The target was a PilZ domain-containing protein from Pseudovibrio.

Target sequence: MSESDSATETSERRRVRRRRTLKEGRIVFASQSMVFDCVIRDLSDFGARLKMETTIDIPDEFTLYLVHLRQRVQTEVRWRTADTLGVEFVGEKETVSSLMKI

Starting antibody Fv: VH: QVQLVESGGGVVRPGRSLRLSCAASGFTFSKHAMNWVRQAPGKGLEWVAYISARGTHTYYRDSVKGRFTISRDDSKNTLYLQMNSLRTEDTAVYYCARVGELETPSGEYHRAIDVWGLGTTVTVSS VL: DIVMTQSPLSLSVTPGEPASISCRSSQSLVKAGGFSLLDWYLQKPGHSPQLLIYLVSNRASGVPDRFSGSGSGTEYTLKISRVEAEDVGVYYCMQYRLGSSTFGQGTKLEIK

Predicted complex (target, then binder):
């Protein structure tokens, strides 16, 4: 399901372009029953900064899917604001065959 | 009030084992990552091991990896450190340490060790 | 691992005078999101350590405003504007990374 790109032609064009230029992440926890979309703002070998609508329902431990890299990694939250998480990676990133099956 | 109380220390010979316990009270234990930190006599603080709140991620300093095992039992509000193949350089006071969530003036929440236990002494000597 | 180097290792200070303790890391502590994960702890004689400053410059609950922290990158400083007798003890900086958290060697503060 695409994000909110059903608006008017002008609004649809802005949303589509914004989505294409962003590094997409998926936050997965509770045995894959909970999935939240995020934007990866910063990425290093050790961690990432993730932007989203709200951090309230996001636990301190989760799997992050790095959609643009076809990878996933376990994470722990080191800091958070109302709409941003700073995470550190636990172990190595794994290559995944399909990110749509999360 | 938040409290951490370690026990299980003692005097043992090299090569033997000890199991340390840390009883937690005054907070929801299962929501906090935990550490063991040690301090050899007359020396500084040395991080030893870490366990995440859910117990799914553990880390160890290189010098204890393979010999020490950190674990938790949330039903008993207790943190453990199983110490096998003890060496004289493991002699120290061992502290249980809680990771808390700390708010900054700008509204961020950061995780840091915010509560320390009383310590339990381990002496490894022949 | 990141090595944390404190200086001086020992201070002897007249009450009412300022004190300054520096902490240098072997690599930048700036992490994803632009924050340095650097904390300061005080261990008073005969006591467990206690959190003093978190995230470079934020005082923990109950810490007097004569304590301040600053720094970025690889250089960090703890300052006490007017040392009091209750400030004696050993001060530690700590970088907090999963799997490789490390303390500085400690700085012992004494009253003259």
């Amino acid at each position: 399901m695409s994000e909110s790109d059903s608006a008017t032609e002008t609004s649809e064009r802005r949303r589509v372009r914004r989505r294409r230029t962003l590094k997409e992440g998926r936050i997965v926890f509770a045995s894959q029953s909970m999935v939240f979309d995020c934007v990866i703002r910063d990425l290093s070998d050790f961690g990432a900064r993730l932007k989203m609508e709200t951090t309230i329902d996001i636990p301190d431990e989760f799997t992050l899917y790095l959609v643009h890299l076809r990878q996933r990694v376990q994470t722990e939250v080191r800091w958070r604001t109302a709409d941003t998480l700073g995470v550190e990676f636990v172990g190595e990133k794994e290559t995944v065959s399909s990110l749509m099956k999360i | 009030q938040v409290q951490l109380v370690e026990s299980g220390g003692g005097v043992v010979r090299p090569g033997r084992s000890l199991r340390l316990s840390c009883a937690a009270s005054g907070f929801t234990f299962s929501k906090h990552a935990m550490n063991w930190v040690r301090q050899a006599p007359g020396k500084g603080l040395e991080w030893v091991a870490y366990i995440s709140a859910r117990g799914t991620h553990t880390y160890y300093r290189d010098s204890v990896k393979g010999r020490f095992t950190i674990s938790r039992d949330d039903s008993k509000n207790t943190l453990y450190l199983q110490m096998n193949s003890l060496r004289t350089e493991d002699t120290a006071v061992y502290y249980c340490a809680r990771v808390g969530e700390l708010e900054t003036p700008s509204g961020e929440y950061h995780r840091a060790i915010d509560v320390w236990g009383l310590g339990t002494t381990v002496t490894v000597s022949s | 691992d990141i090595v944390m180097t404190q200086s001086p290792l020992s201070l002897s200070v007249t009450p009412g005078e300022p004190a300054s303790i520096s902490c240098r890391s072997s690599q930048s502590l700036v992490k994803a999101g632009g924050f340095s994960l650097l904390d300061w702890y005080l261990q008073k004689p005969g006591h467990s350590p206690q959190l003093l400053i978190y995230l470079v410059s934020n005082r923990a609950s109950g810490v007097p405003d004569r304590f301040s922290g600053s720094g970025s990158g690889t250089e960090y400083t703890l300052k006490i504007s007017r040392v009091e007798a209750e400030d004696v003890g050993v001060y530690y900086c700590m970088q907090y990374r999963l799997g490789s958290s490390t303390f500085g060697q400690g700085t012992k503060l004494e009253i003259k």

All structures and binding outcomes described here were computational predictions, and none was measured.

## Step 1: L:K31D

The predicted effect of L:K31D on affinity was strongly beneficial. (L: and H: mark the antibody's light and heavy chains, each numbered sequentially; target residues have no prefix.) In CDR-L1, the lysine had made no lasting target contact, whereas aspartate hydrogen-bonded to W79, and L:R97 came to rest against E88. A carboxylate can accept a hydrogen bond from tryptophan's indole NH, which lysine's ammonium group cannot, and this probably contributed. The variant became the parent sequence.

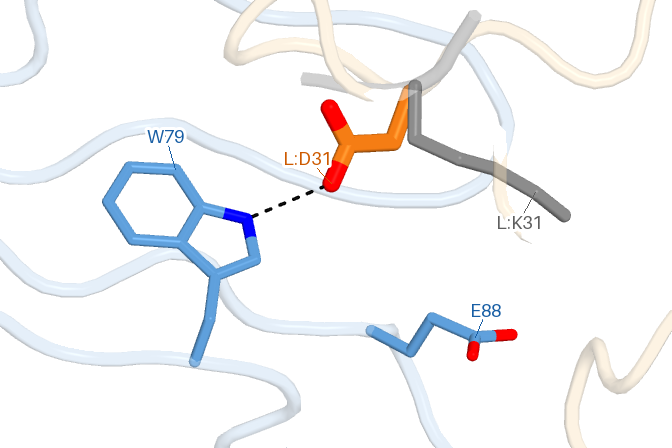
L:K31D is shown with the old side chain in gray, the new one in orange, and target residues W79 and E88 in blue. Each close-up shows one of several predicted models, with close polar atoms joined by dashes; the text goes by what most predictions agree on, which may be fewer bonds.

## Step 2: H:S52N

After H:S52N, modelled binding moved downward relative to the parent sequence. Both residues touched and hydrogen-bonded to E61 from CDR-H2, although H:H57 lost its contact with that glutamate. So small a difference did not clearly explain the decline. Serine was retained.

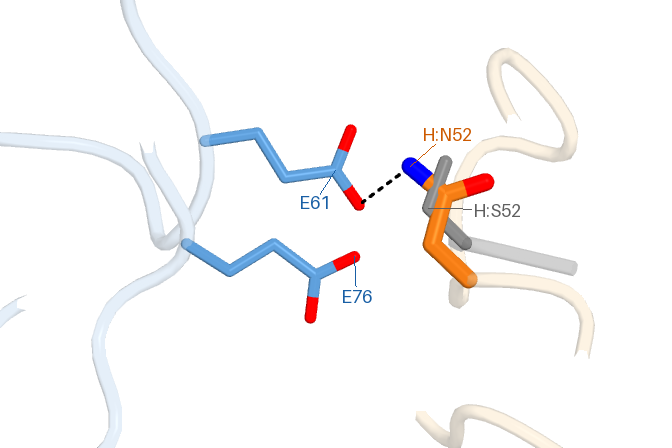
H:S52N is shown with target residues E61 and E76.

## Step 3: H:E108I/L:Y96M

With H:E108I/L:Y96M, the predicted complex seemed more tightly bound. In CDR-H3, glutamate had lain against T81, while isoleucine lay against W79, which H:H110 stopped packing against. In CDR-L3, methionine kept the backbone hydrogen bond to R78 but gave up the tyrosine's packing there, and L:L37 gained contact with R78. A hydrophobic side chain plausibly suited the tryptophan ring, but neither mutation was tested alone. Both were carried forward.

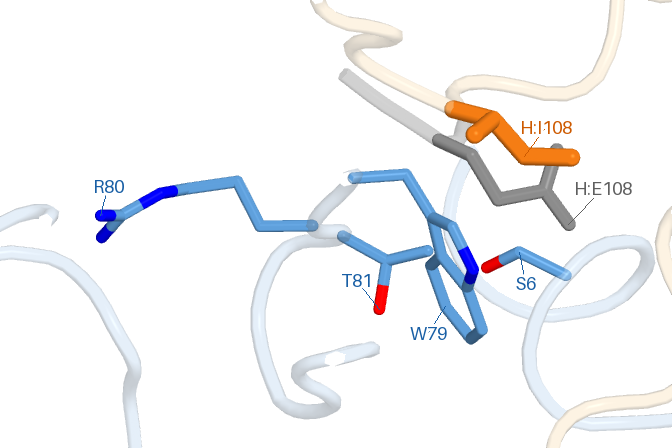
H:E108I is shown with target residues W79, R80 and T81, the old binder laid onto the new pose.

## Step 4: L:F35L

The computed effect of L:F35L on affinity was favorable. This CDR-L1 position leaned on W79 before and after, and H:H57 regained contact with E61. The smaller, more flexible leucine may have fitted the indole better, though the contacts left the reason open. The mutation joined the parent sequence.

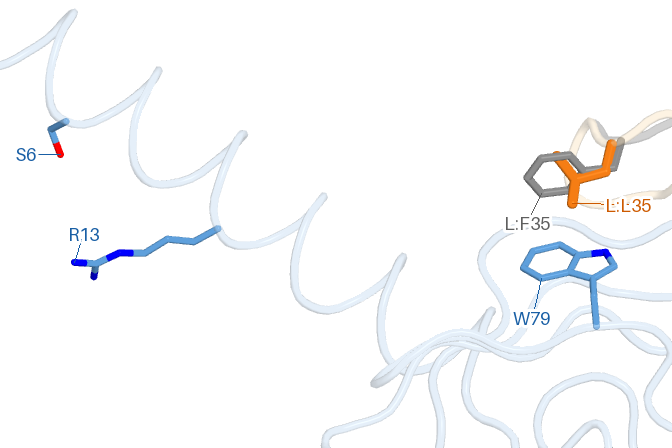
L:F35L is shown with target residues S6, R13 and W79.

## Step 5: H:S52R

According to the model, binding fell after H:S52R. Arginine formed a salt bridge with E76 and a hydrogen bond to the T75 backbone. However, the serine's hydrogen bond to E61 disappeared, as did those from H:T56 and the H:R54 backbone. The long side chain apparently disrupted a network worth more than its new contacts, and it was not kept.

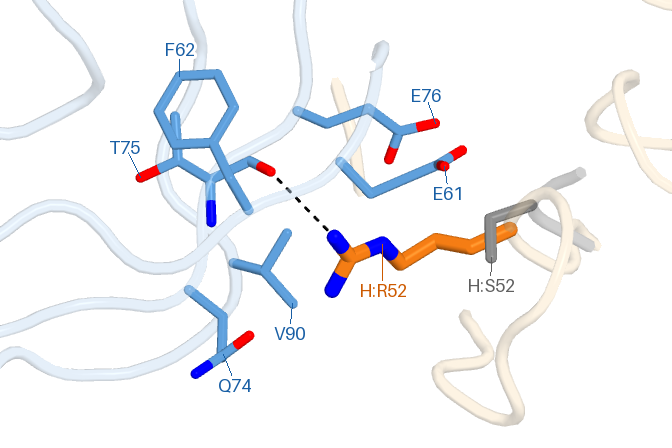
H:S52R is shown with target residues E61, T75 and E76.

## Step 6: L:R97K

With L:R97K, the modelled complex seemed about as tightly bound as before. In CDR-L3, arginine had rested against E88, whereas lysine only grazed it. Either that packing mattered little or keeping the positive charge was enough. The parent sequence stayed unchanged.

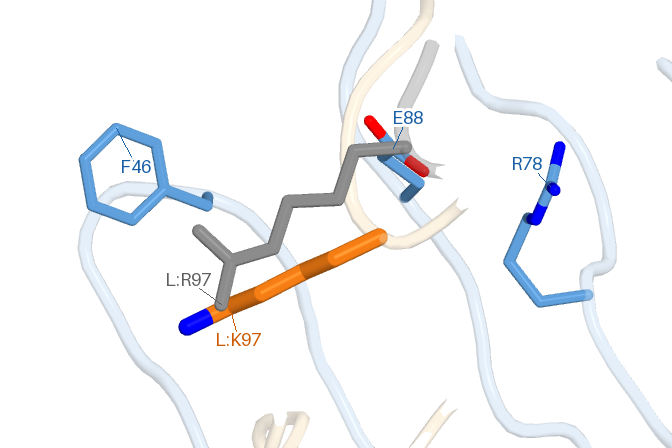
L:R97K is shown with target residues F46, R78 and E88.

## Step 7: H:Y109D

The expected effect of H:Y109D on affinity was severely detrimental. The CDR-H3 tyrosine had shared a backbone-to-backbone hydrogen bond with R80, but aspartate held no stable contact. The antibody shifted on the target, losing the L:L37 packing and L:M96 hydrogen bond at R78, as well as the H:H57 contact with E61. Aspartate has the same backbone atoms, so the tyrosine side chain may have helped to position the loop. The mutation was discarded.

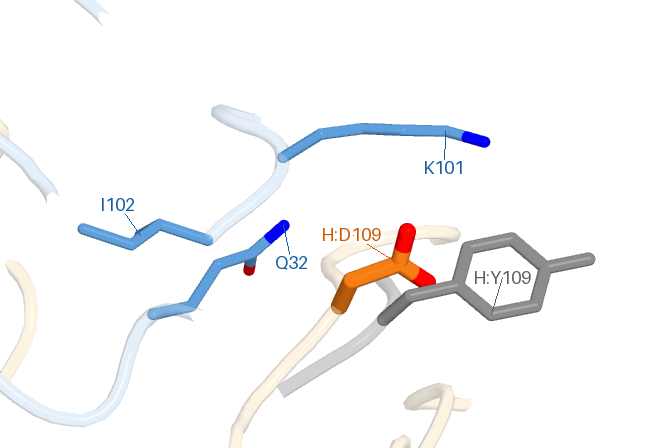
H:Y109D is shown with target residues Q32, K101 and I102, the old binder laid onto the new pose.

## Step 8: H:S52Y

Predicted binding after H:S52Y dropped below that of the parent sequence. Tyrosine still touched E61 but no longer hydrogen-bonded to it. H:R54 also let go of E61, and H:H57 lost its hydrogen bond to E76 while gaining contact with Q74. Together with the asparagine and arginine results, this suggested a site with little room for anything larger than serine, which stayed.

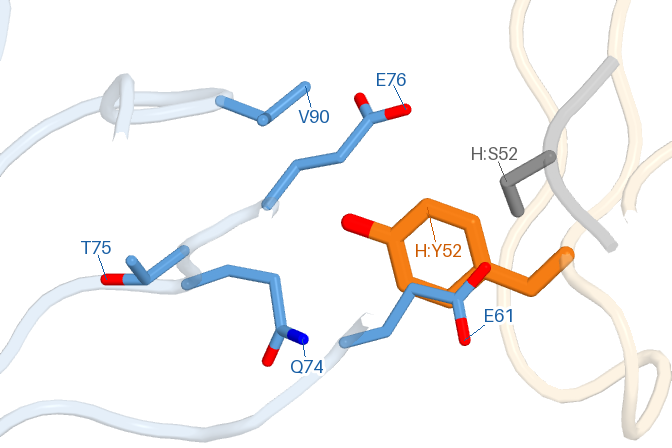
H:S52Y is shown with target residues E61, Q74 and E76.

## Step 9: L:G33Y

With L:G33Y, the computed complex seemed more loosely bound. Like glycine, tyrosine only brushed R49 and W79 from CDR-L1, and elsewhere the salt bridge between H:R111 and D60 was lost. The ring added no substantial contact and may have restricted a loop shape that glycine allowed. Glycine was retained.

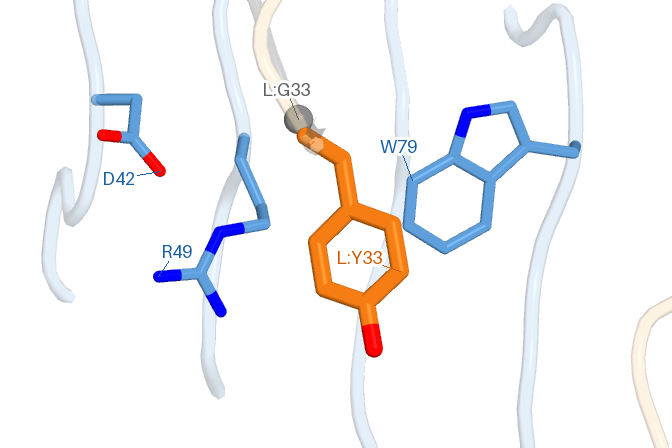
L:G33Y is shown with target residues D42, R49 and W79.

## Step 10: H:H57E/L:D31L

The predicted effect of H:H57E/L:D31L on affinity was very harmful. In CDR-H2, histidine had contacted E61, E76 and V90 and hydrogen-bonded to E76; glutamate kept only the V90 contact. In CDR-L1, leucine touched F46, R78, G86 and V87 but lacked the aspartate's hydrogen bond to W79. Repulsion from the target's glutamates and the loss of hydrogen bonds were both plausible causes, and the two mutations' shares could not be separated. Neither was kept.

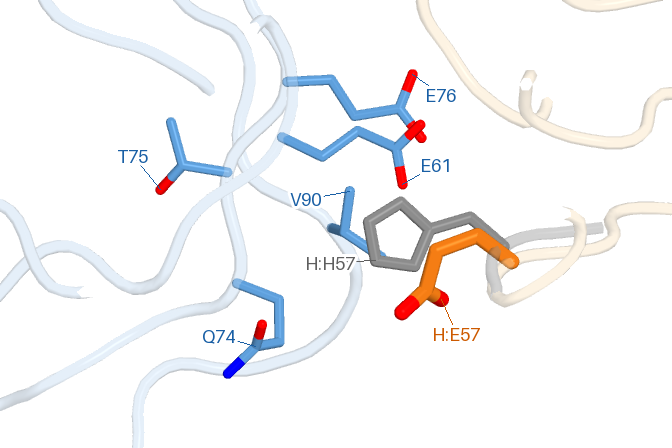
H:H57E is shown with target residues E61, E76 and V90.

## Step 11: H:I108L

In the model, H:I108L moved binding neither appreciably up nor down. Leucine preserved the CDR-H3 packing against W79 and added contact with T81. The two hydrophobic isomers apparently covered the tryptophan about equally well, and the parent sequence kept isoleucine.

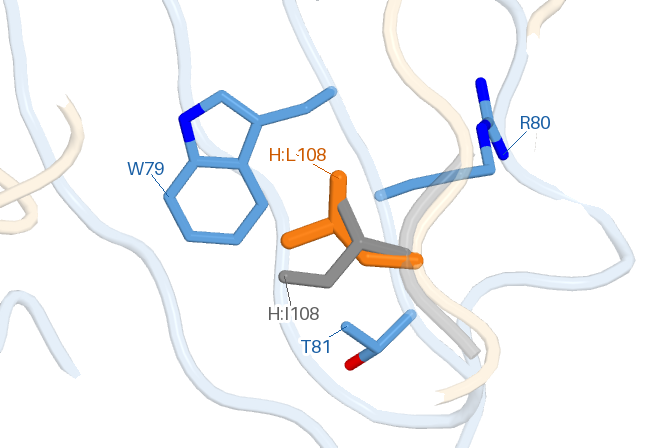
H:I108L is shown with target residues W79, R80 and T81.

## Step 12: H:H110Y

With H:H110Y, the complex was predicted to be more tightly bound. The CDR-H3 histidine had only skimmed R78 and W79, whereas tyrosine packed against both and hydrogen-bonded to R78. The H:R111 backbone gained a further hydrogen bond to R78, although H:H57 lost contact with E61. The larger ring and its hydroxyl probably reached a surface that histidine could not fully engage. This variant became the parent sequence.

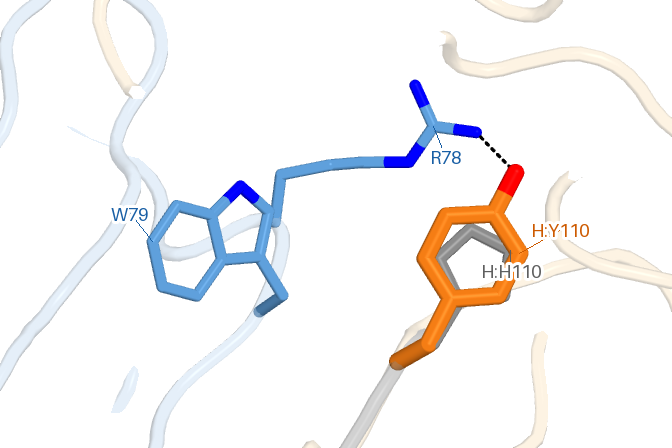
H:H110Y is shown with target residues R78 and W79.

## Step 13: H:R54K

Essentially no effect on affinity was expected from H:R54K. Both CDR-H2 residues lay against E61 and hydrogen-bonded to it through the backbone, while H:R111 lost its packing against D60. A long, positive side chain of either kind seemed to serve beside the glutamate. Arginine remained.

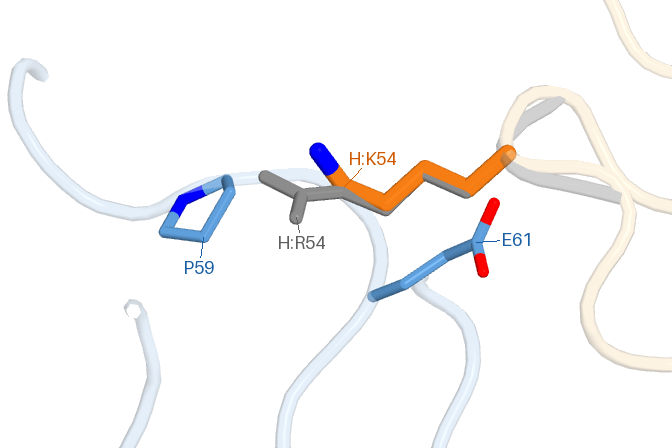
H:R54K is shown with target residues P59 and E61.

## Step 14: L:L37F

Computed binding after L:L37F stayed roughly level with the parent sequence. In CDR-L1, leucine had touched only R78, and phenylalanine also reached W79 and E88, while L:A32 gained contact with L43. However, H:Y110 and L:M96 stopped packing against R78, and H:S52 lost its hydrogen bond to E61. The gains and losses may have cancelled, and the mutation was not adopted.

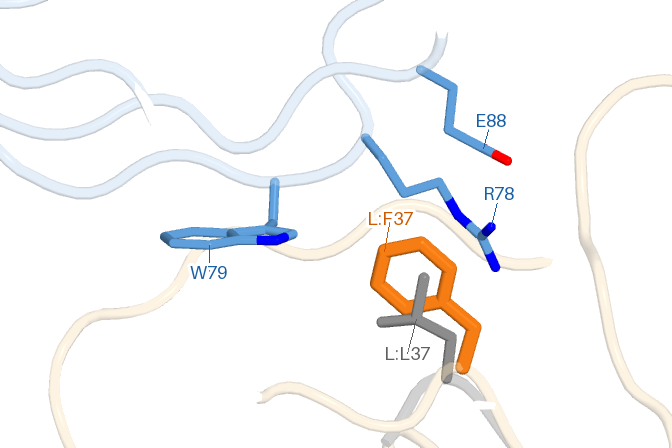
L:L37F is shown with target residues R78, W79 and E88.

## Step 15: L:A32P

With L:A32P, the modelled complex seemed about as firmly bound as before. Proline kept the CDR-L1 alanine's contacts with D42 and A48 and added F46 and G47, while H:Y59 settled against V90. The contacts did not explain why this wider footprint brought no benefit. Alanine stayed.

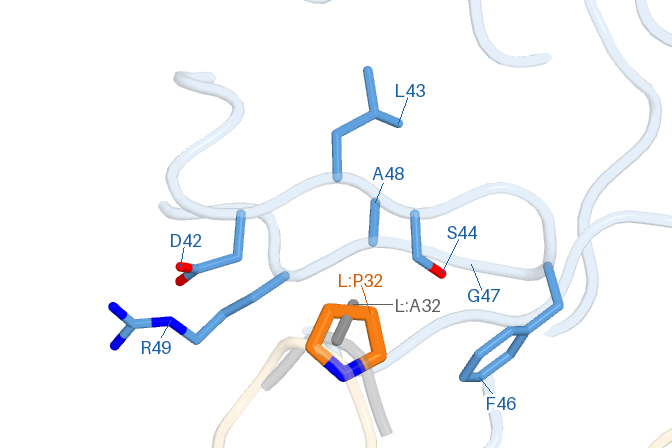
L:A32P is shown with target residues D42, F46, G47 and A48.

## The resulting design and the target's preferences

The best design was the variant from step 12, which carried H:E108I/H:H110Y/L:K31D/L:F35L/L:Y96M. It was predicted to bind far better than the starting antibody, with a confidently modelled interface.

Final sequence: VH: QVQLVESGGGVVRPGRSLRLSCAASGFTFSKHAMNWVRQAPGKGLEWVAYISARGTHTYYRDSVKGRFTISRDDSKNTLYLQMNSLRTEDTAVYYCARVGELETPSGIYYRAIDVWGLGTTVTVSS VL: DIVMTQSPLSLSVTPGEPASISCRSSQSLVDAGGLSLLDWYLQKPGHSPQLLIYLVSNRASGVPDRFSGSGSGTEYTLKISRVEAEDVGVYYCMQMRLGSSTFGQGTKLEIK

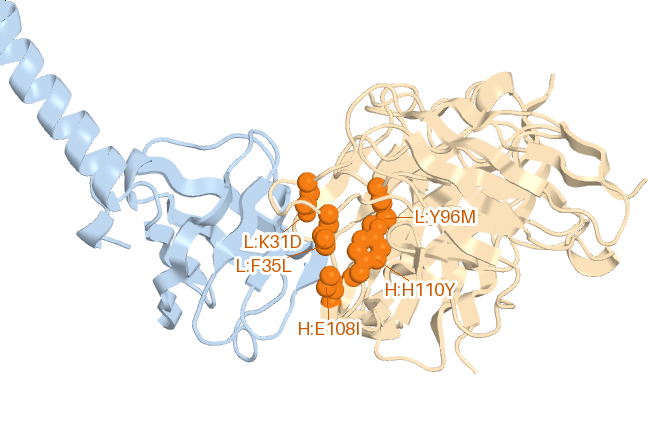
The whole final complex is shown with the target in pale blue, the binder in pale orange, and side chains that differ from the start as orange spheres.

The predictions favored close engagement of the target strand bearing R78, W79 and R80. Around W79, they preferred a hydrogen-bond acceptor at L:D31 and aliphatic packing from L:L35, with isoleucine or leucine serving equally at H:108. H:Y110 supplied an aromatic ring against R78 and W79 and a hydrogen bond to R78. Backbone hydrogen bonds from H:Y109, H:R111 and L:M96 held the same strand, while the positive H:R111 side chain paired with D60.

At the acidic patch formed by E61 and E76, the predictions favored an intact set of CDR-H2 hydrogen-bond donors. The small H:S52, H:T56 and the backbones of H:A53 and H:R54 addressed E61, while H:Y50 and H:H57 addressed E76. Nearby, L:L98 packed against E76 and E88.

The predictions disfavored larger residues at H:S52, tyrosine at L:G33, aspartate at H:Y109, and the pair H:H57E/L:D31L. Extra contacts alone did not ensure better predicted binding, particularly when they came at the cost of existing hydrogen bonds.